Interviewer: The target is a YhcG N-terminal domain-containing protein from Agathobacter.

Target sequence: MGYSVRNLKYIAKFAETYPDCEFVQQVVAQIPWGHNIVLMDKIANPEERKWYIEKSAQNGWSRNVLVHQIESGLYQRQVLHFWGISII

Starting minibinder: SPEEEIRRRLRTRLWNLLRRSFERLQRDARRGDLPPFERELLRAILEYFSEILNDFQSATRDMTPEELREFERSVETIVRFARRLLRRR

Folding the sequences together gives this model.
């Protein structure tokens, strides 16, 4: 019974996070619901979430692998470091 | 007590919102054809609404007035979202 309330709260959060239905259909729907819960829980930056959605879909990551890559800072290493943010 | 009166009113309001929203969305969903991800999400919404309605006292018995208000806002958000999905039709 508590599952239904908790799951509805995640769906409400999803609706607030992704208000554009076309973005949901084209990007967010590429990965399972459980992966999307992980992203909403762990990442506030929309560009970083989109990046992990695409990487997860491309590489067929399990949910546990997705969590590991986020916690290891993969986006920071491959996106932010690549653009040389430390120079400025 | 005043708090128990507030809780009772909020639970009644939440019940009416859930029931009316469930009936409306269920009716509207029969008319629409959604892409798979959105269709499964709408199906889950309807299933969770139904489960809460079928055991409403147990689902809400431990909620404070603030938690009841917060959940009511979540339900309203979900209903608006579900209606946007269905308006594509």
């Amino acid at each position: 019974m508590g599952y239904s309330v908790r799951n509805l709260k995640y769906i409400a959060k999803f609706a607030e996070t992704y208000p554009d239905c076309e973005f949901v259909q084209q990007v967010v729907a590429q990965i399972p619901w459980g992966h999307n819960i992980v992203l909403m829980d762990k990442i506030a930056n929309p560009e970083e979430r989109k990046w992990y959605i695409e990487k997860s879909a491309q590489n067929g990551w399990s949910r546990n692998v997705l969590v590991h890559q986020i916690e290891s800072g993969l986006y920071q290493r491959q996106v932010l470091h690549f653009w040389g943010i430390s120079i400025i | 007590s005043p708090e128990e009166e507030i809780r009772r009113r909020l639970r009644t309001r939440l019940w009416n919102l859930l029931r009316r929203s469930f009936e409306r969305l269920q009716r509207d969903a029969r008319r629409g054809d959604l892409p798979p991800f959105e269709r499964e999400l709408l199906r889950a919404i309807l299933e969770y609404f139904s489960e809460i309605l079928n055991d409403f006292q147990s689902a809400t018995r431990d909620m404070t007035p603030e938690e009841l208000r917060e959940f009511e806002r979540s339900v309203e958000t979900i209903v608006r979202f579900a209606r946007r999905l269905l308006r594509r039709r």

Designer: All the structures and binding outcomes here are computed predictions, not measurements.

Interviewer: The first mutant is I78L. In the binder's fourth helix, Ile78 packs against target Leu8, Ile11 and Ala12. What happens with leucine?

Designer: It is predicted to impair binding severely, and no reliable complex emerges. Leucine is just as hydrophobic but branches farther from the backbone, so this spot may be particular about shape.

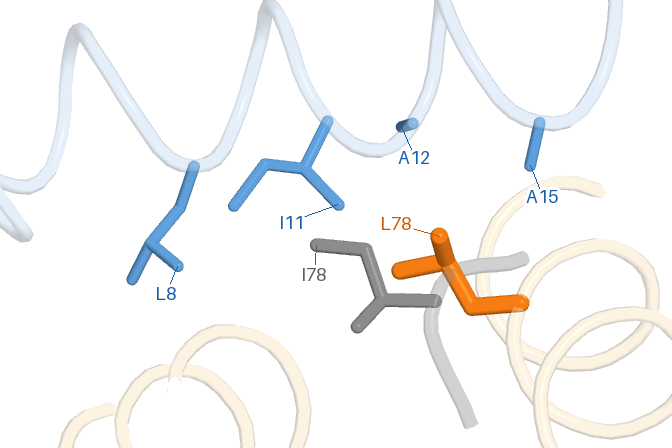
I78L beside target Leu8, Ile11, Ala12 and Ala15, with the old side chain gray, the new one orange and target residues blue. Only one of the repeated predictions is pictured each time, with dashes for its possible hydrogen bonds; the text follows the consensus of the predictions, so the two can differ.

Interviewer: What about L41E? Leu41, in the binder's second helix, rests on target Ile11, Phe14 and Trp33.

Designer: Predicted binding is greatly reduced, and the binder's placement becomes uncertain. Burying a carboxylate among those nonpolar side chains would probably cost it its water without supplying a partner.

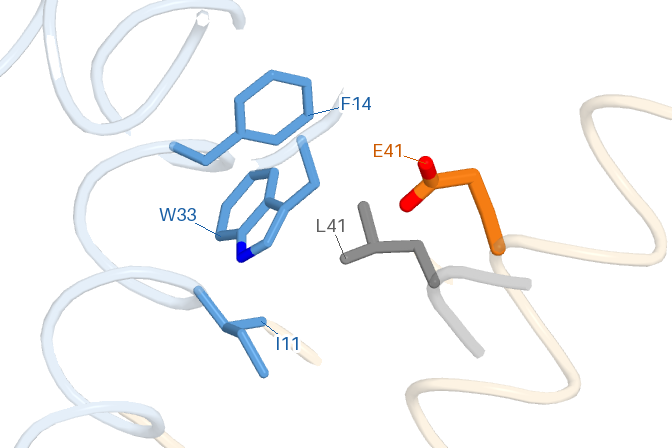
L41E with target Ile11, Phe14 and Trp33.

Interviewer: Next come F37L, E38W, A59R and T77A together. Binder Phe37 touches target Phe14, Val24, Ala29 and Trp33, while Glu38 grazes Val24 and Gln25. Ala59 meets the target's Met1, and Thr77 its Ala12 and Glu16.

Designer: The combination is predicted to be very harmful, with no trustworthy arrangement to inspect. Losing the ring at 37 is a plausible cause, but any of the mutations could contribute.

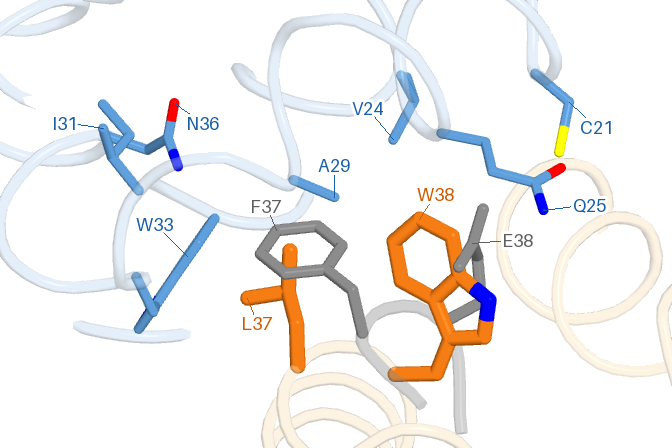
F37L and E38W near target Val24, Gln25, Ala29 and Trp33.

Interviewer: And P35Y? Pro35 sits in a binder loop, without lasting target contact.

Designer: Predicted binding is reduced. Tyrosine makes no lasting contact either, while binder Glu38 gains a hydrogen bond to target Gln25 and binder Leu85 packs against target Cys21. These contacts don't explain the loss; perhaps proline's rigidity helps position the second helix.

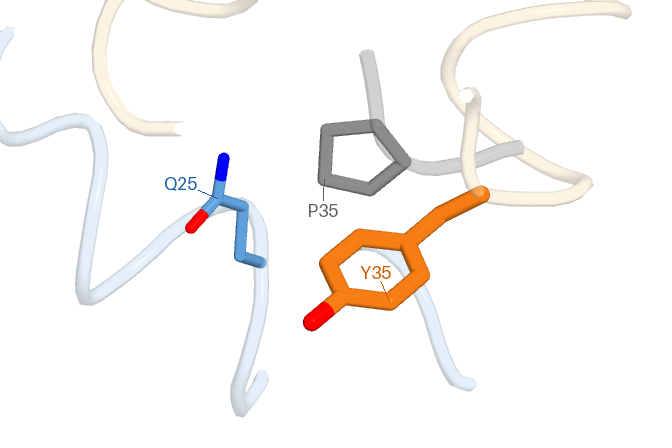
P35Y with target Gln25.

Interviewer: Take E38Y, F49V, I52Y and I78V. Glu38 skims target Val24 and Gln25, and Phe49 touches target Leu8. Ile52 lies on the target's Ser4 and Val5, and Ile78 on its Leu8, Ile11 and Ala12.

Designer: This mutant is predicted to impair binding badly, and its position on the target is unresolved. Shrinking both 49 and 78 might leave target Leu8 poorly covered, though the tyrosines could also be responsible.

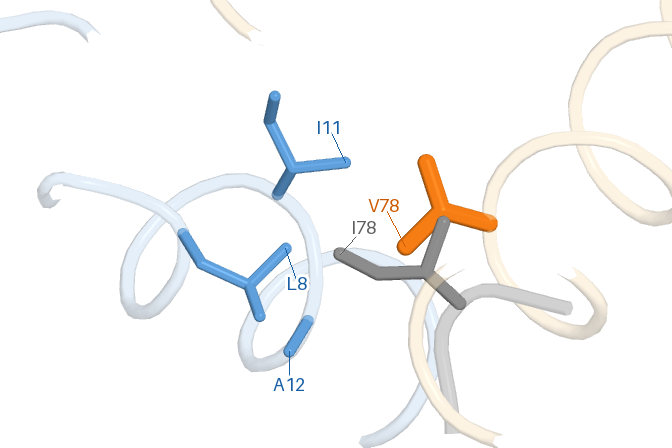
I78V with target Leu8, Ile11 and Ala12.

Interviewer: What does F37A do alone? The binder's ring there lies among target Phe14, Val24, Ala29 and Trp33.

Designer: Predicted binding is sharply reduced. Alanine touches only target Val28, and binder Leu41 loses target Phe14. Binder Phe81 picks up target Val24 and binder Arg88 hydrogen-bonds to target Gln25, but a methyl group apparently leaves too much of the hydrophobic patch empty.

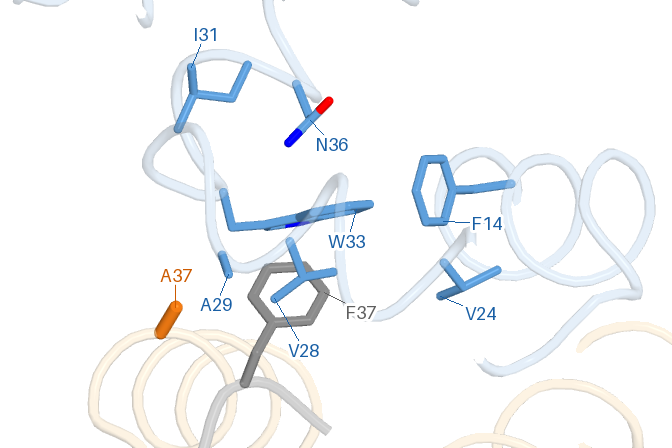
F37A among target Phe14, Val24, Val28, Ala29 and Trp33.

Interviewer: Now E38S, D55S, F71M and F81Y. Glu38 brushes target Val24 and Gln25, and Asp55, in a loop, touches target Met1. In the fourth helix, Phe71 covers the target's Val5, Leu8 and Lys9, and Phe81 its Phe14 and Ala15.

Designer: Together they are predicted to be harmful. Tyr81 keeps the same partners, Ser38 only grazes target Gln25, and Ser55 loses steady contact. Met71 retains just target Val5. Thinner packing there could explain the result, although no mutation is isolated.

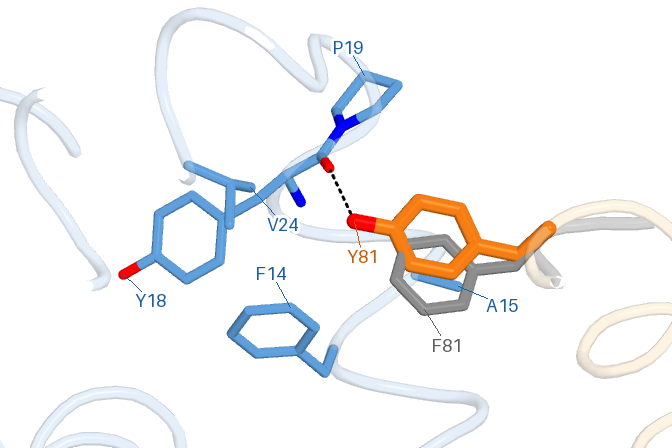
F81Y near target Phe14, Ala15, Tyr18 and Pro19.

Interviewer: How about Y48D? Tyr48, in the second helix, packs against target Ser4, Asn7, Leu8 and Ile11, and hydrogen-bonds to Asn7.

Designer: It is predicted to improve binding, and this mutant becomes the baseline. Aspartate gives up target Ile11 but still touches Ser4, Asn7 and Leu8, and now hydrogen-bonds to both Ser4 and Asn7. A short hydrogen-bond acceptor seems to suit this polar edge better than a large ring.

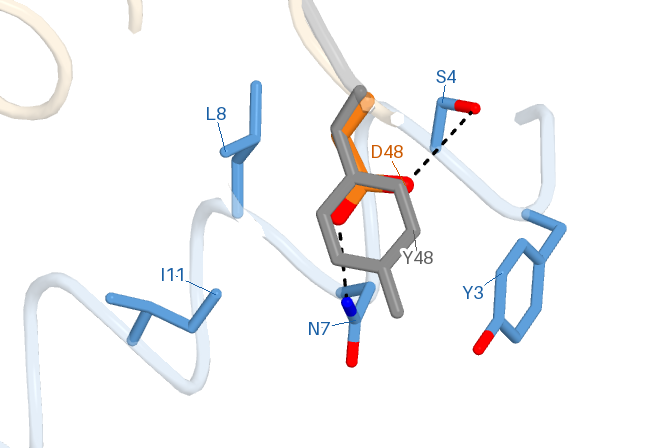
Y48D with target Ser4, Asn7, Leu8 and Ile11.

Interviewer: On that baseline, what does T77I do? Thr77 contacts target Ala12 and Glu16.

Designer: Predicted binding is essentially unchanged, so threonine stays. Isoleucine meets the same partners, which suggests that neither the hydroxyl nor extra hydrophobic bulk matters much here.

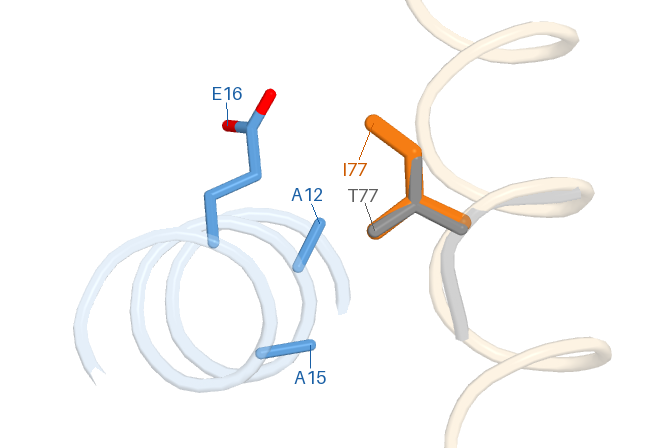
T77I beside target Ala12, Ala15 and Glu16.

Interviewer: And L41F, replacing the leucine that sits against target Ile11, Phe14 and Trp33?

Designer: That is predicted to impair binding. The ring keeps target Ile11 and Phe14 but misses Trp33, and binder Asp48 loses its hydrogen bond to target Ser4. Binder Glu38 and Leu85 gain contacts with target Gln25 and Cys21, respectively. The larger side chain may shift the helix, so fit seems to matter as well as hydrophobicity.

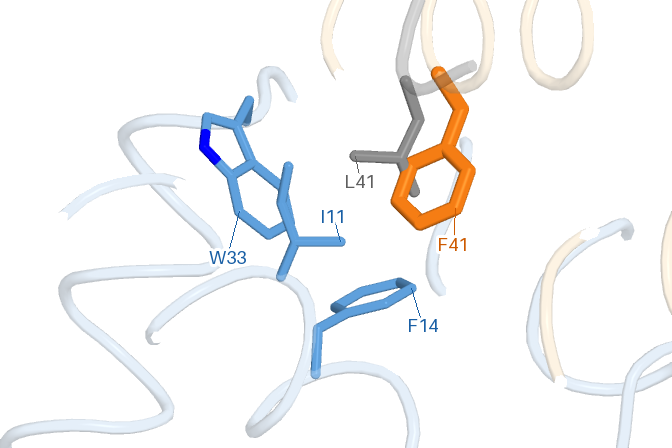
L41F with target Ile11, Phe14 and Trp33.

Interviewer: Consider D48T, E51Y, F71Y and F81L. Asp48 hydrogen-bonds to target Ser4 and Asn7, and Glu51 brushes that serine. Phe71 lies on the target's Val5, Leu8 and Lys9, and Phe81 on its Phe14 and Ala15.

Designer: Predicted binding is much reduced. Thr48 makes neither hydrogen bond, and both it and Tyr71 touch only target Leu8. Tyr51 reaches target Tyr3 and Ser4, and Leu81 keeps the old partners. Binder Glu40 gains target Trp33, but binder Leu41, Phe49 and Ile52 all lose packing. The damage looks distributed, so I can't assign it to one mutation.

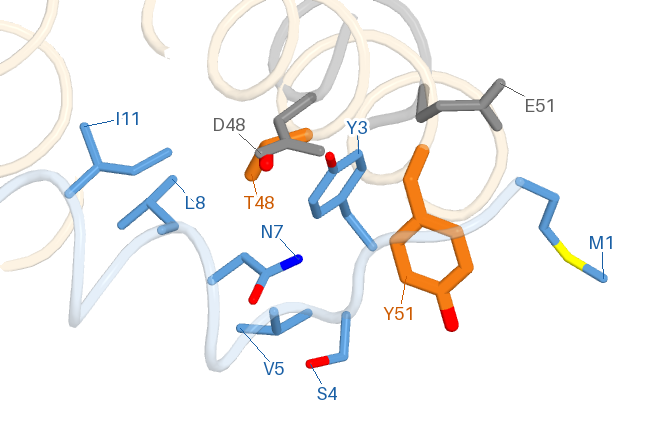
D48T and E51Y near target Tyr3, Ser4, Asn7 and Leu8.

Interviewer: What about I52K? Ile52, late in the second helix, rests on target Ser4 and Val5.

Designer: Lysine is predicted to be highly harmful, leaving no credible bound structure. A long, charged side chain is probably a poor substitute for a compact nonpolar one beside target Val5.

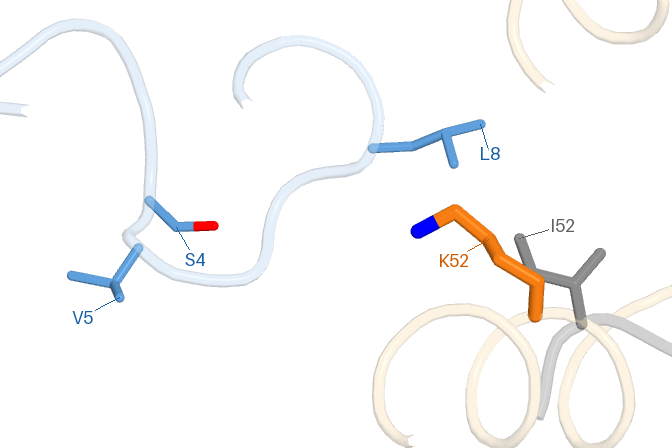
I52K with target Ser4, Val5 and Leu8.

Interviewer: Then F37I. In this baseline, Phe37 packs against target Phe14, Val24 and Ala29.

Designer: Predicted binding is reduced. Isoleucine sits on target Val28 and Ala29. Binder Leu41 loses target Ile11, Phe14 and Trp33, although binder Ile52 gains target Leu8. As with alanine, the neighboring leucine suffers, suggesting that the ring both fills the patch and helps seat the helix.

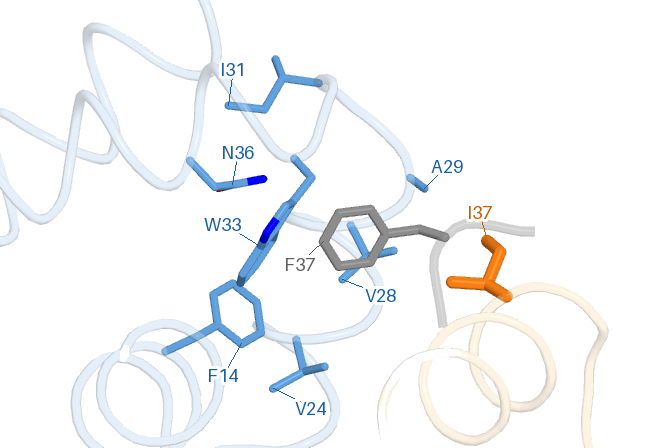
F37I among target Phe14, Val24, Val28, Ala29 and Trp33.

Interviewer: Suppose we combine F37M, L41M, F49M and R84M. Phe37 and Leu41 cover the patch around target Phe14, and Phe49 touches target Leu8. Arg84 packs against the target's Cys21 and hydrogen-bonds to the backbone of its Pro19.

Designer: The set is predicted to impair binding heavily. Met37 keeps only target Ala29, Met41 only target Trp33, and Met49 scarcely reaches target Leu8. Met84 stays on target Cys21 without the hydrogen bond. Binder Asp48 also loses its bond to target Ser4, while binder Glu38 and Ile52 gain contacts. Flexible methionines may collectively fail to reproduce the original shapes.

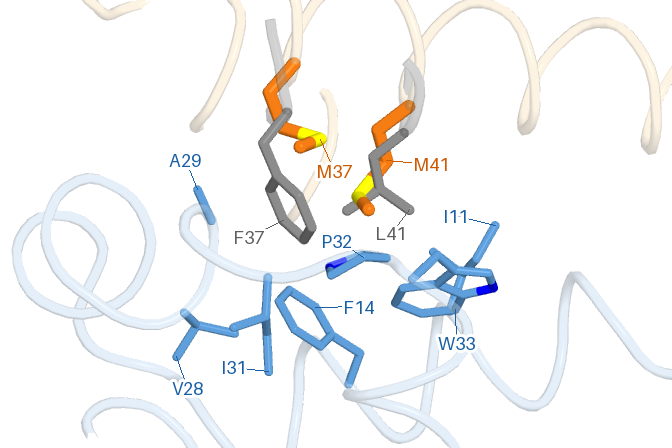
F37M and L41M near target Ile11, Phe14, Ala29 and Trp33.

Interviewer: What of E38Y, L41H, F71W and R87H? Glu38 grazes target Val24 and Gln25, and Arg87 has no regular partner. Leu41 meets the target's Ile11, Phe14 and Trp33, and Phe71 its Val5, Leu8 and Lys9.

Designer: Predicted binding is drastically reduced, and no dependable complex forms in the prediction. Polar histidine at 41 is a suspect, given the glutamate result, but crowding by tryptophan or tyrosine is also possible.

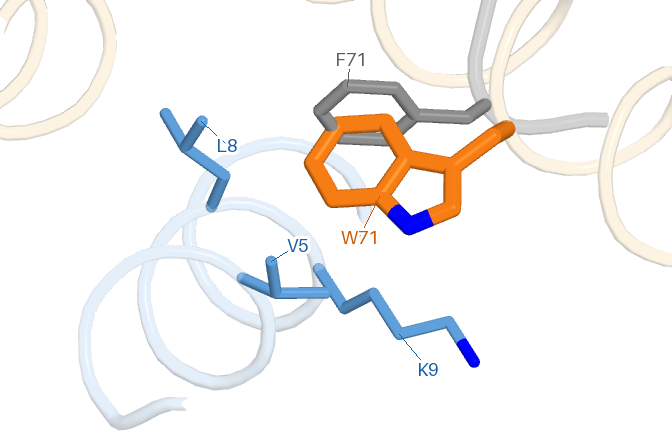
F71W with target Val5, Leu8 and Lys9.

Interviewer: Another mutant has A44L, I52F, T77R and R87Y. Ala44 lightly touches target Asn7 and Ile11, and Arg87 makes no steady contact. Ile52 rests on the target's Ser4 and Val5, and Thr77 on its Ala12 and Glu16.

Designer: It is predicted to be very harmful. Leu44 reaches target Trp33, and Arg77 touches target Ala15 and forms a salt bridge with Glu16, while Tyr87 finds no partner. However, Phe52 only brushes target Val5, binder Met63 loses that valine, and binder Asp48 loses its bond to target Ser4. Disruption at that end may outweigh the new contacts.

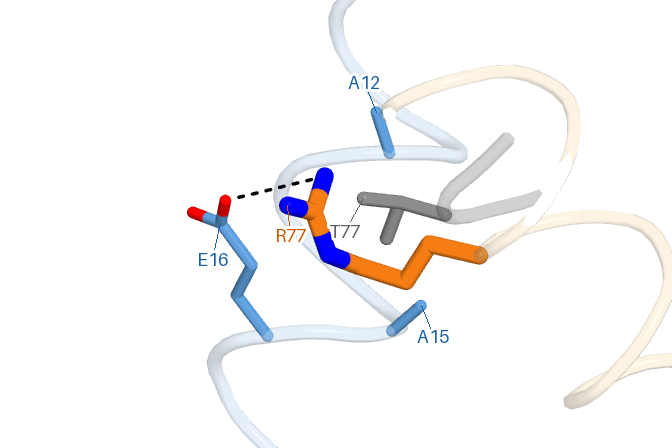
T77R beside target Ala12, Ala15 and Glu16.

Interviewer: And R87H by itself? That fourth-helix arginine has no consistent contact with the target.

Designer: It is predicted to be harmless but brings no clear gain, so the baseline stands. Histidine also lacks a partner, though binder Arg88 gains a hydrogen bond to target Gln25. This mutation is therefore unlikely to explain the earlier combination that included it.

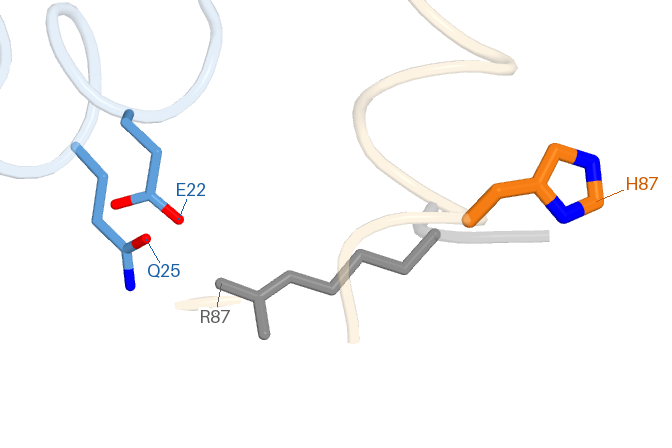
R87H with target Glu22 and Gln25.

Interviewer: Next are A44M, S74E, R84K and L85M. Ala44 skims target Asn7 and Ile11, Ser74 skims target Ala12, and Leu85 skims target Cys21. Arg84 touches that cysteine and hydrogen-bonds to the backbone of target Pro19.

Designer: Predicted binding is improved, and the new baseline carries all four. Met44 packs against target Trp33, while Glu74 rests on target Ala12 and forms a salt bridge with Lys9. Lys84 preserves arginine's interactions, Met85 has no steady contact, and binder Glu38 hydrogen-bonds to target Gln25. Added packing and charge pairing, with the core intact, plausibly explain the gain, but individual contributions are unknown.

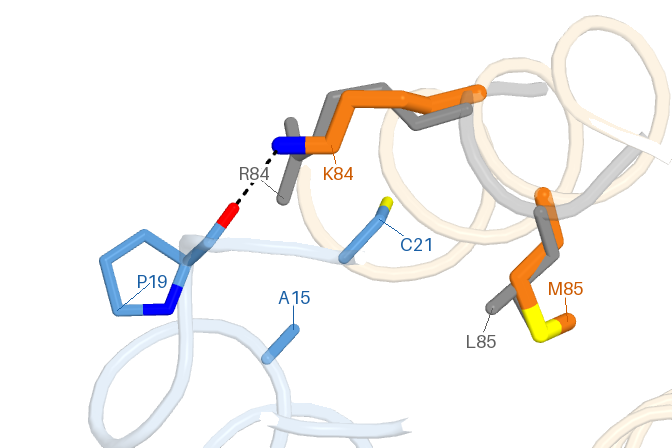
R84K and L85M near target Ala15, Pro19 and Cys21.

Interviewer: What does I52V do, at the isoleucine lying on target Ser4 and Val5?

Designer: Predicted binding is about the same, and isoleucine is retained. Valine only lightly touches target Ser4, Val5 and Leu8, and binder Arg88 loses packing with target Glu22. Set against the lysine result, this suggests that staying compact and nonpolar matters more than close contact here.

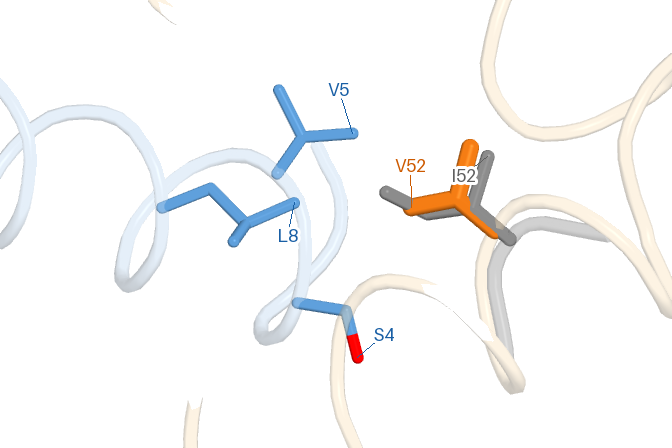
I52V with target Ser4, Val5 and Leu8.

Interviewer: Which design comes out best overall?

Designer: The one carrying Y48D plus A44M, S74E, R84K and L85M. Its predicted binding is greatly improved over the start, and its interface is modelled with confidence.

Final sequence: SPEEEIRRRLRTRLWNLLRRSFERLQRDARRGDLPPFERELLRMILEDFSEILNDFQSATRDMTPEELREFEREVETIVRFARKMLRRR

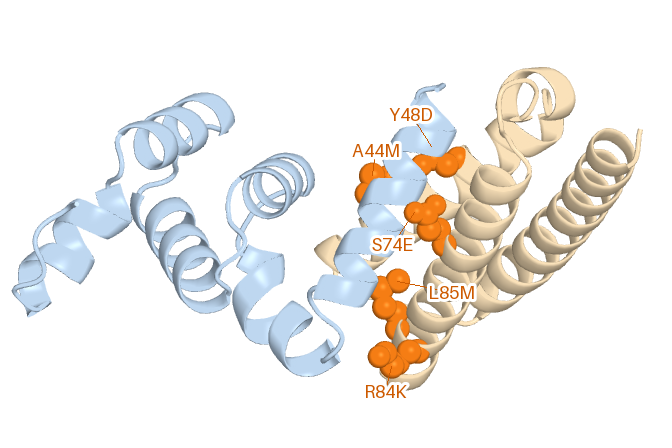
The final complex, with the target pale blue, the binder pale orange and side chains that differ from the start as orange spheres.

Interviewer: So what does this target want from a binder?

Designer: The predictions favor a closely fitted hydrophobic core from the second and fourth helices. That means an aromatic ring at 37 against target Phe14, Val24 and Ala29, leucine at 41 against target Ile11, Phe14 and Trp33, and isoleucine at 78 against target Leu8, Ile11 and Ala12. Position 52 suits isoleucine or valine. Binder Ile45, Phe49, Met63, Phe71 and Phe81 complete the nonpolar surface, though no single mutation tests them.

Around that core, the predictions favor aspartate at 48, hydrogen-bonding to target Ser4 and Asn7. Methionine at 44 on target Trp33, glutamate at 74 pairing with target Lys9, and lysine at 84 reaching the backbone of target Pro19 are supported only as a group with Met85. Binder Arg88 also pairs with target Glu22 in the final model, while positions 77 and 87 tolerate the single substitutions tried.

The predictions argue against charge at 41 or 52, a smaller side chain at 37, a ring at 41, and tyrosine in place of binder Pro35. They also warn against treating hydrophobic residues as interchangeable, since even leucine for isoleucine at 78 is predicted to be very harmful.